The target is an exo-alpha-sialidase from Cytophagales.

Target sequence: MRTLFCFSLLLFLLSCKPTNVETIAPEYPDWYTIQSPIDKELQSVWGNRDKTLVIATFSEVFRSTDQGKSWKKVLQQSIGIFGLVSYKDTLFTLNGLLNSRYLVNPGNYSIDDGKNWQRYTRRNPVFDPSENGSKTAYSINPVTTANSLQYTINQVFLDGPAATTGIFETPGVIRSDGRRIDLPQLHQLHSLYLDDQERLYITGTDAVCSSGHSGQSFSFCNSKNGRGVVYISKRPQP

Starting binder sequence: MKKYFAGYTIEQIKLIIAAARKGEGDPKIMAEILEQITRSMMKAYNKNELDSEEVQLLRDTRKAETDTRYENGLN

Predicted structure:
Amino acid sequence: MRTLFCFSLLLFLLSCKPTNVETIAPEYPDWYTIQSPIDKELQSVWGNRDKTLVIATFSEVFRSTDQGKSWKKVLQQSIGIFGLVSYKDTLFTLNGLLNSRYLVNPGNYSIDDGKNWQRYTRRNPVFDPSENGSKTAYSINPVTTANSLQYTINQVFLDGPAATTGIFETPGVIRSDGRRIDLPQLHQLHSLYLDDQERLYITGTDAVCSSGHSGQSFSFCNSKNGRGVVYISKRPQP
Amino acid sequence: MKKYFAGYTIEQIKLIIAAARKGEGDPKIMAEILEQITRSMMKAYNKNELDSEEVQLLRDTRKAETDTRYENGLN
């Protein structure tokens, strides 16, 4: 509850409106949009919007059972979290990202859909490509539907299409049939996830610019930790 | 004000990551350096003291550590 802002007459003289970037209100007709409960980016999401959602910042895990309307913090780690993966009814935080693609190094686990967590102190070969024959199924990008349709985060470098390093933006995703799906504003997208109904989840940081920043980095729209976001497709993927 | 993490400036951290990606130096020492930088940056991250580019650098540091360890059997 943000009761500190209830004094409308007094606050008009003291209120620089929160400097959040609400001057542009993009529409997402095909997506549900869920924001992080804190002013930090999101690395990963797990679950199902209609059941239980679990999201992770780089250090914190939050759980919701009301479609992201309210959140409970359920885990804090001192080592970064790249993702959340369920394996044999056990949900894991994964603390490493190999080749910018594969989740490795389980850190904590939950056997109750993210309510309670314990430290995972053993190796699990399923998360080690050298032990699993380098064929891990836990890619954060790309992801592949049951019908073999692949989604890839569209990374666009400021220095042009031949660049492999430097400042980049991620305007959306590219589907393996050639379709581009652009989101209405600039984002730094981090991971993709398909739920058990094949809905696509796109996780990253929401940057709302009050003005265009052509050719400039994502940080021009955010001065501090950008607020995390998950875009959830309203329909199952084909 | 210049920020330092584990005694390195932002620009030095970028150079360390680039060296790690090229496989330069002793991989065990490189992984330990990247881990120290990560630990230092995570403290600032938890205090909301990093901007968006610094959070990206933190992620890149941790990715480079992961790659270095796995490519050299140090995991």
């Amino acid at each position: 509850m943000r009761t500190l802002f209830c004094f409308s007459l007094l606050l008009f003289l003291l209120s620089c409106k929160p400097t959040n970037v609400e001057t542009i209100a993009p529409e997402y007709p095909d997506w549900y949009t869920i924001q992080s409960p804190i002013d930090k980016e999101l690395q990963s999401v797990w679950g199902n919007r209609d059941k239980t959602l679990v999201i992770a910042t780089f250090s914190e895990v939050f759980r919701s059972t009301d479609q992201g309307k309210s959140w409970k913090k359920v885990l804090q780690q001192s080592i970064g979290i790249f993702g959340l993966v369920s394996y044999k009814d056990t949900l894991f935080t994964l603390n490493g990202l190999l080749n910018s693609r594969y989740l490795v190094n389980p850190g904590n686990y939950s056997i109750d859909d993210g309510k309670n967590w314990q430290r995972y102190t053993r190796r699990n070969p399923v998360f080690d490509p050298s032990e699993n024959g380098s064929k891990t199924a836990y890619s954060i990008n790309p992801v592949t539907t049951a019908n073999s349709l692949q989604y890839t985060i569209n990374q666009v470098f400021l220095d042009g299409p031949a660049a492999t390093t430097g400042i980049f933006e991620t305007p959306g995703v590219i589907r393996s049939d050639g379709r581009r799906i652009d989101l209405p504003q600039l984002h730094q997208l981090h991971s993709l996830y398909l739920d058990d109904q094949e809905r696509l989840y796109i996780t990253g940081t929401d940057a709302v610019c009050s003005s265009g920043h052509s050719g400039q980095s994502f940080s021009f729209c955010n001065s501090k930790n950008g607020r995390g976001v998950v875009y959830i497709s309203k329909r199952p993927q084909p | 004000m210049k920020k330092y993490f584990a005694g390195y400036t932002i620009e030095q951290i970028k150079l360390i990551i680039a060296a790690a990606r090229k496989g330069e130096g002793d991989p065990k020492i490189m992984a330990e350096i990247l881990e120290q930088i990560t630990r230092s940056m995570m403290k600032a991250y938890n205090k909301n003291e990093l901007d968006s580019e610094e959070v990206q650098l933190l992620r890149d540091t941790r990715k480079a550590e992961t790659d270095t360890r796995y490519e050299n059997g140090l995991n």

Every structure and outcome here comes from computational prediction, judged at the binding interface, and none was measured.

The first variant was L50Y+L58V. The binder's L50, in a loop, only grazed target K224, while L58, on helix 3, rested against target F58. The variant ranked lower than the start. The binder adopted a different pose, with neither new residue keeping a steady contact. Valine may have been too short to reach F58, but either swap could have been responsible.

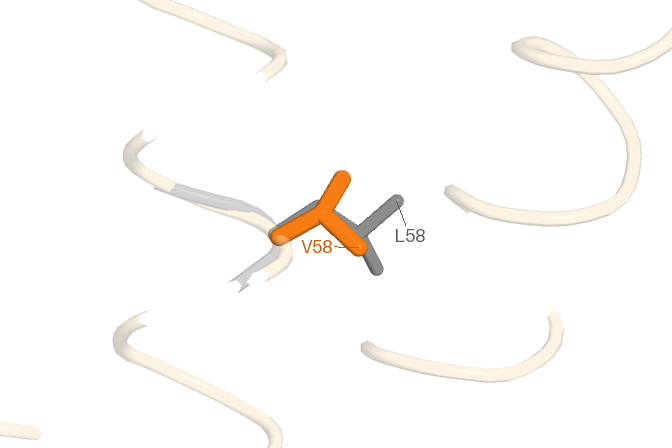
L58V, with the old binder laid onto the new pose, the old side chain gray and the new one orange; target residues are blue in these close-ups, but none is near enough here. Dashes in these pictures mark polar contacts in a single prediction; some don't hold up in repeat predictions, and the text doesn't count them.

Next came Y45F+E71H. On helix 2, Y45 lay against target K40, F58 and S59, hydrogen bonding to K40 through its own backbone and also to the backbone of F58. E71, on helix 3, brushed target N99. The modelled interface deteriorated. The pose changed, and neither new residue held on to the target. Losing the tyrosine hydroxyl was a plausible cause, though E71H could not be ruled out.

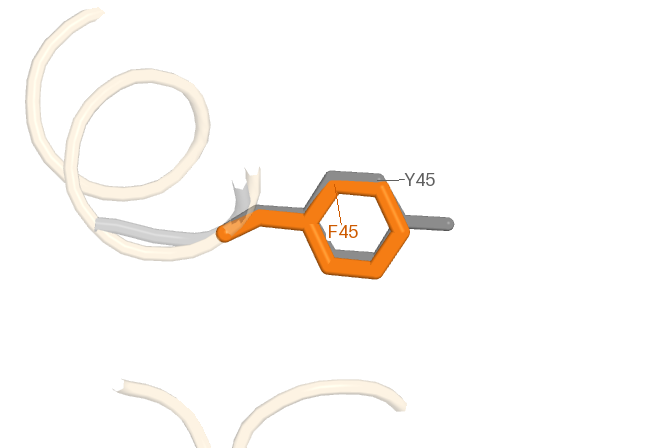
Y45F, with the old binder laid onto the new pose and no target residue close enough to draw.

L58M replaced the leucine touching target F58 with a longer, more flexible side chain. The ranking hardly moved, and the starting design stayed. Methionine met the same ring, and the binder's M42 picked up target S59. Either greasy side chain seemed adequate here.

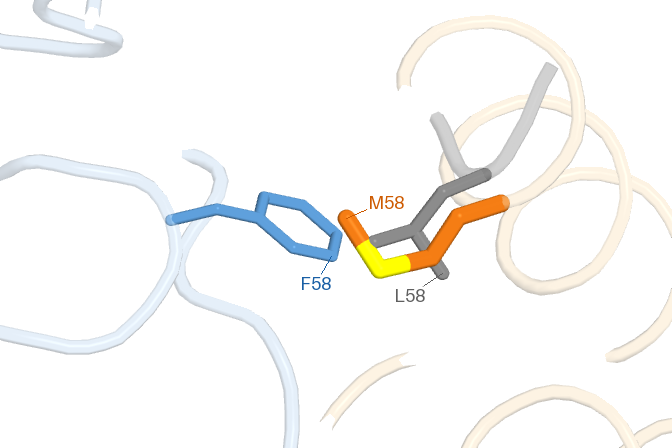
L58M beside target F58.

Y45V, on its own, removed the ring that sat against target K40, F58 and S59. This variant ranked lower. The binder settled differently, leaving V45 without a lasting contact. A small branched side chain probably could replace neither the ring's broad surface nor its hydroxyl.

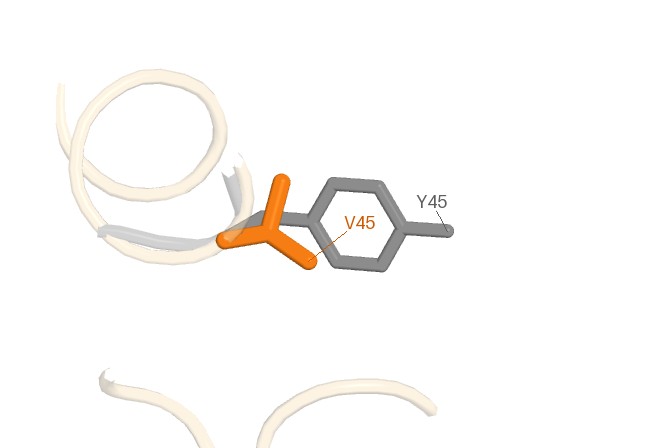
Y45V, with the old binder laid onto the new pose and no target residue within drawing range.

Q56M+T66V changed two polar residues on helix 3. Q56 had skimmed target H190, and T66 had lain against target G96, L97 and L98. The modelled interface improved, making this the best design so far. M56 still only skimmed H190, and V66 packed against L98. Elsewhere, the binder's Y45 and K63 gained hydrogen bonds to target E41 and S100, respectively, while R59 lost its salt bridge to E41. Trading threonine's hydroxyl for a methyl may have suited the leucine-rich patch, but the two swaps were not tested separately.

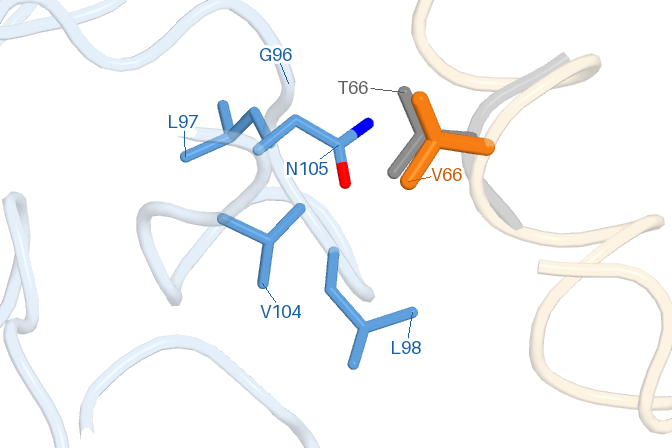
T66V with target G96, L97, L98, V104 and N105.

L58M was then tried on this new background, where the leucine still leaned on target F58. The variant ranked about level and was not kept. Methionine preserved that contact, although the binder's Y45 lost its bond to target E41. Again the two side chains looked interchangeable.

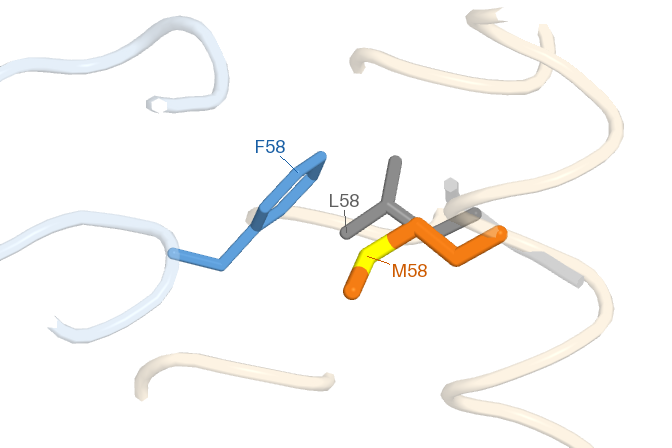
L58M next to target F58.

V66Q put a longer, polar side chain where valine had touched target L98. It ranked far lower. No reliable pose emerged, so there were no new contacts to interpret. Since both threonine and valine had fitted, the likely trouble was squeezing a larger amide into a snug, mostly nonpolar spot.

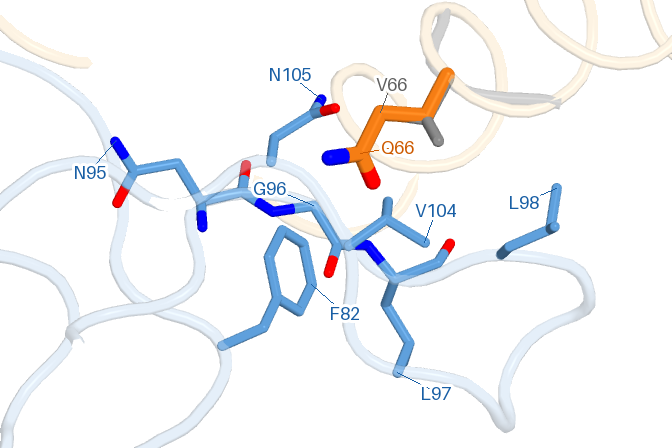
V66Q laid onto the earlier design's pose, with target F82, N95, G96, L97, L98, V104 and N105.

In M42W+N48H, the methionine on helix 2 had packed against target F58, I79 and G80, and the loop asparagine had hydrogen bonded to target K40. The modelled interface deteriorated sharply. In a shifted pose, W42 kept only G80, and H48 merely brushed target D39, K40 and K224. The binder's Y45 and N46 also lost their bonds to target E41 and Q76. Tryptophan's bulk may have dislodged the helix, though this variant could not separate the swaps.

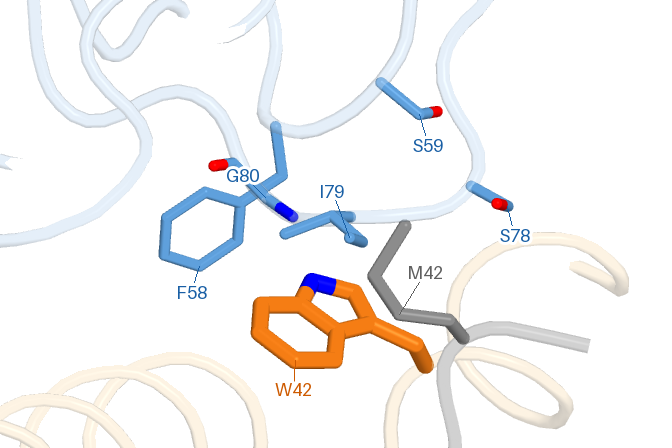
M42W with target F58, S59, S78, I79 and G80.

S52H enlarged a serine on helix 3 that had hydrogen bonded to the backbone of target N222. The variant ranked higher and became the best design so far. Histidine packed against target Q188, F220 and N222. Its polar ring probably covered surface that serine was too small to reach.

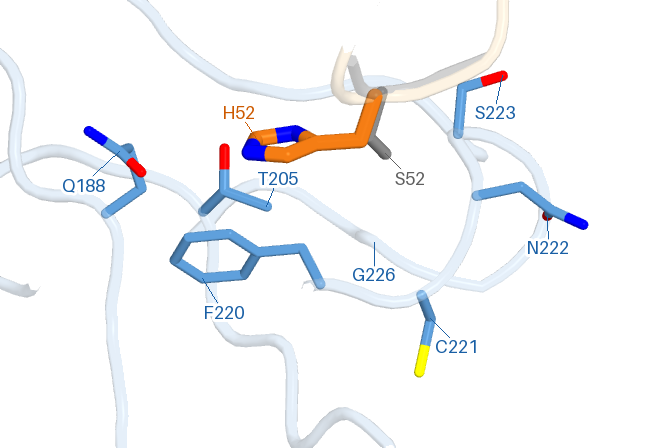
S52H among target Q188, T205, F220, C221, N222, S223 and G226.

R62Q altered a helix 3 arginine that touched target F82 and hydrogen bonded to the backbone of N95. The modelled interface improved, and this swap was carried forward. Glutamine kept both interactions, added packing against target F58, I79 and G80, and formed a hydrogen bond to the G80 backbone. The binder's V66 moved its contact from target L98 to G96. A shorter, neutral amide, able to both donate and accept hydrogen bonds, seemed a better match for exposed backbone amid nonpolar side chains.

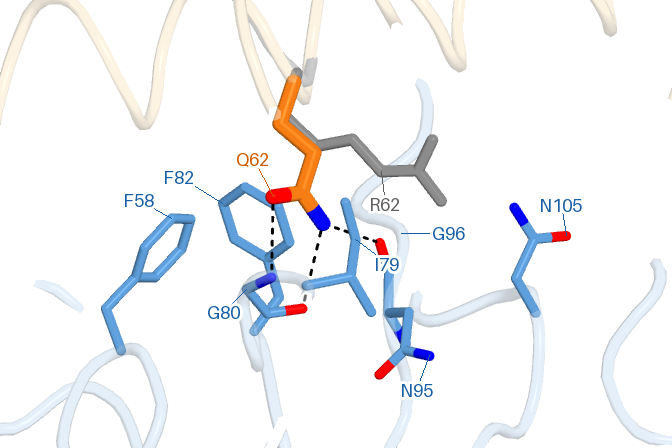
R62Q with target F58, I79, G80, F82, N95, G96 and N105.

R59M removed the charge from a helix 3 residue that hydrogen bonded to target Q43 and lay against Q43, F58, F82 and H190. The ranking was essentially unchanged, so arginine stayed. Methionine gave up the hydrogen bond and H190 but kept the other packing. This suggested that a long side chain across the aromatic rings mattered more than the charge.

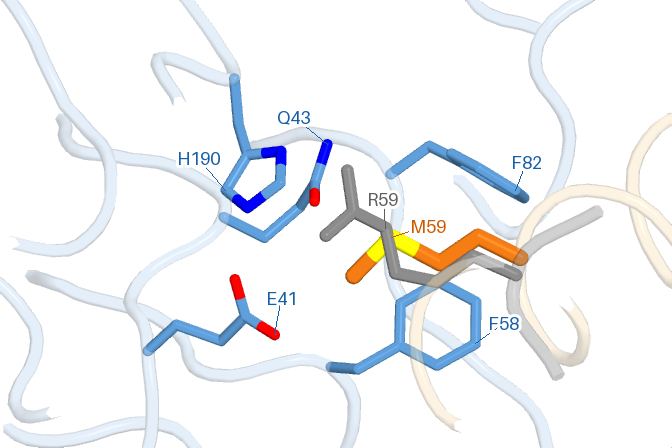
R59M with target E41, Q43, F58, F82 and H190.

N48A+K63L followed. By now the loop residue N48 only grazed target K40, K224 and N225, while K63, on helix 3, packed against target F82 and L97 and hydrogen bonded to S100. The pair ranked far lower than the best design so far. A48 just reached N225, L63 kept the packing without the bond, and the binder's M42 lost target G80. These modest changes did not readily explain so large a drop, or show which swap caused it.

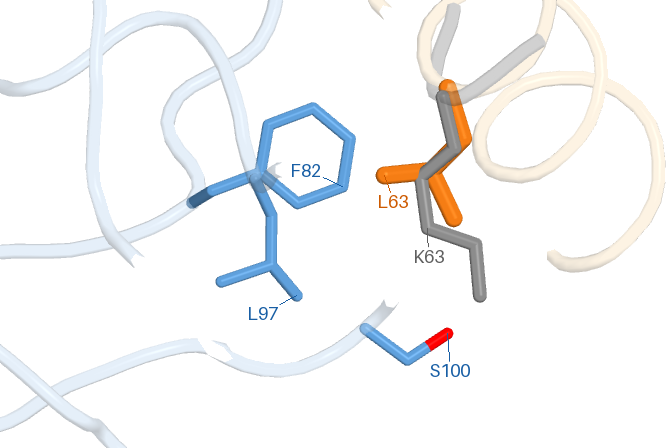
K63L with target F82, L97 and S100.

M42N put a smaller, polar residue where methionine spanned target F58, S59, I79 and G80. The modelled interface held about steady, and the swap was set aside. Asparagine retained only I79. The binder's H52 and V66 gained contact with target E41 and L98, while R59 stopped packing on Q43. Methionine's wider reach was apparently dispensable, or was offset by those gains.

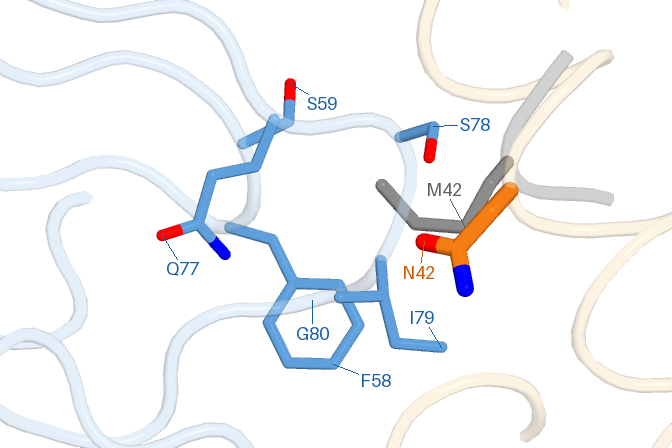
M42N with target F58, S59, Q77, S78, I79 and G80.

Y45Q offered an amide in place of the tyrosine that packed on target K40, F58 and S59 and bonded to K40 and F58. The modelled interface deteriorated badly. The binder took another pose, with no stable contact from Q45. Hydrogen bonding ability alone was evidently not enough: with the phenylalanine and valine variants, this pointed to a need for ring and hydroxyl together.

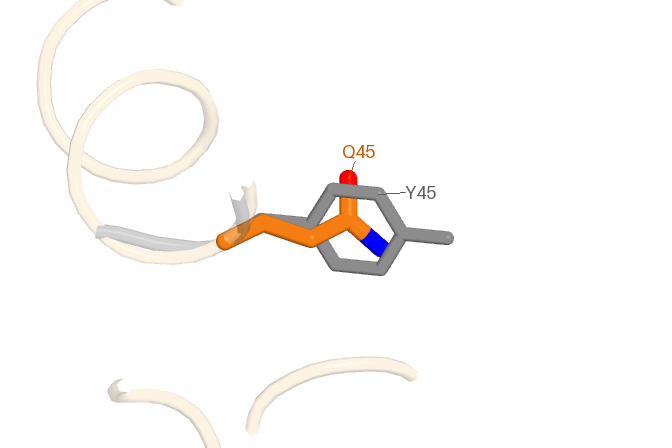
Y45Q, with the old binder laid onto the new pose and no target residue near enough to show.

M56E+D67N added a negative charge at one helix 3 position and removed one at another. M56 had come to pack against target H190, and D67 hydrogen bonded to the backbone of target N99. The variant ranked much the same and was not adopted. N67 kept that bond, E56 sat near the like charge of target E41, and the binder's Q62 lost target F58. Any repulsion was presumably mild or balanced by the other swap.

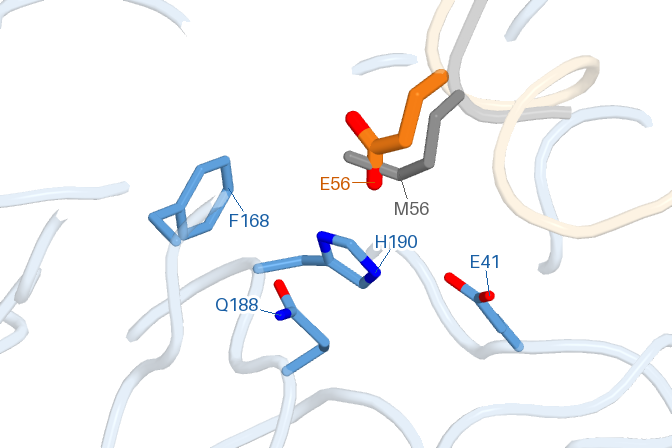
M56E with target E41, F168, Q188 and H190.

K63I replaced the lysine that touched target F82 and L97 and bonded to S100. There was no real change in rank, and lysine stayed. Isoleucine kept the packing without the hydrogen bond. The binder's V66 regained target L98, while R59 and Q62 lost packing on Q43 and F58, respectively. The S100 bond thus looked optional, so the earlier drop with N48A+K63L more likely involved N48A or leucine's particular shape.

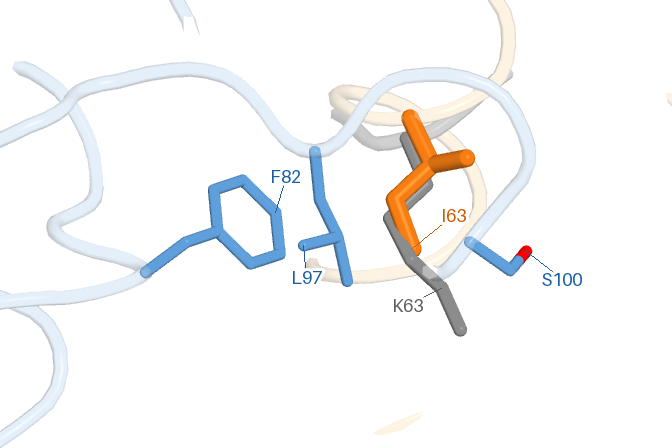
K63I with target F82, L97 and S100.

E53N neutralized a helix 3 glutamate that no longer had a steady partner on the target. The modelled interface neither improved nor deteriorated appreciably, and the swap was dropped. Asparagine found no partner either, which probably explained the indifference.

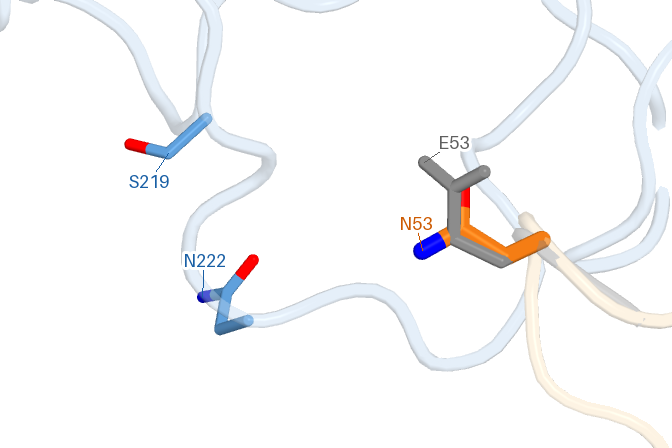
E53N near target S219 and N222.

M42W was tried alone, replacing the methionine that contacted target F58, S59, I79 and G80. It ranked far lower. Tryptophan still reached F58, I79 and G80, but the binder's L58 lost target F58, and Q62 lost both F58 and I79. New contacts from the binder's V55, V66 and N75, to target F58, L98 and D128 respectively, did not compensate. Given that asparagine was tolerated, the large ring probably crowded its neighbors off this patch.

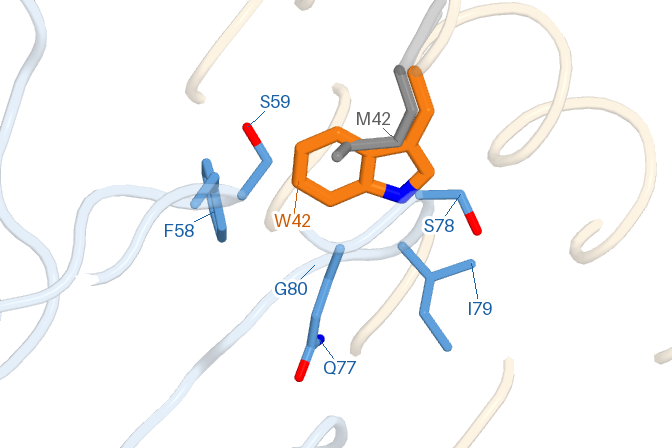
M42W with target F58, S59, Q77, S78, I79 and G80.

The best design overall carried S52H+Q56M+R62Q+T66V. It ranked far higher than the start, with a confidently predicted interface.

Final binder sequence: MKKYFAGYTIEQIKLIIAAARKGEGDPKIMAEILEQITRSMMKAYNKNELDHEEVMLLRDTQKAEVDTRYENGLN

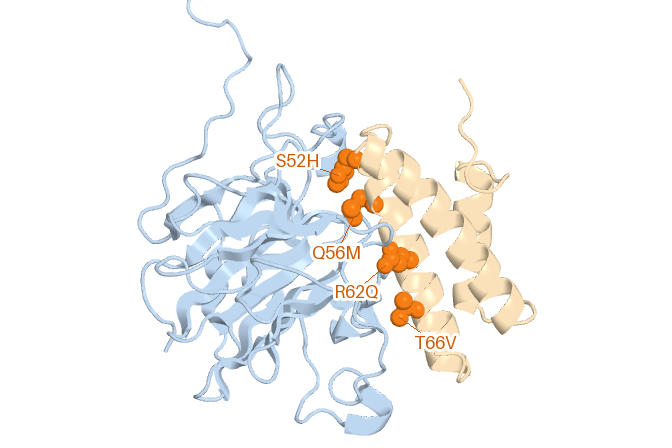
The final complex, with the target pale blue, the binder pale orange and the side chains that differ from the start as orange spheres.

The predictions favored a binder built around target F58 and F82 and the nearby backbone. On helix 2, they favored tyrosine at binder position 45, against target K40, F58 and S59. On helix 3, they preferred glutamine at 62, bonding to the backbone of target G80 and N95, and histidine at 52, which in the final model bonded to target E41 and Q188 and packed on Q188 and F218. Compact valine at 66, beside target G96, and methionine at 56, against H190, helped as a pair.

Binder positions 58, 59 and 63 seemed mainly to need nonpolar packing surface, accepting methionine, methionine and isoleucine, respectively. The binder's N46 bonded to target S59 and Q76, and Y70 met target L98, V104 and N105, but neither was varied. Position 67 kept its bond to the target's N99 backbone as either aspartate or asparagine.

The predictions argued against replacing Y45, putting tryptophan at 42, or putting glutamine at 66. They also suggested caution at N48: both variants that changed it ranked far lower, although each carried another swap.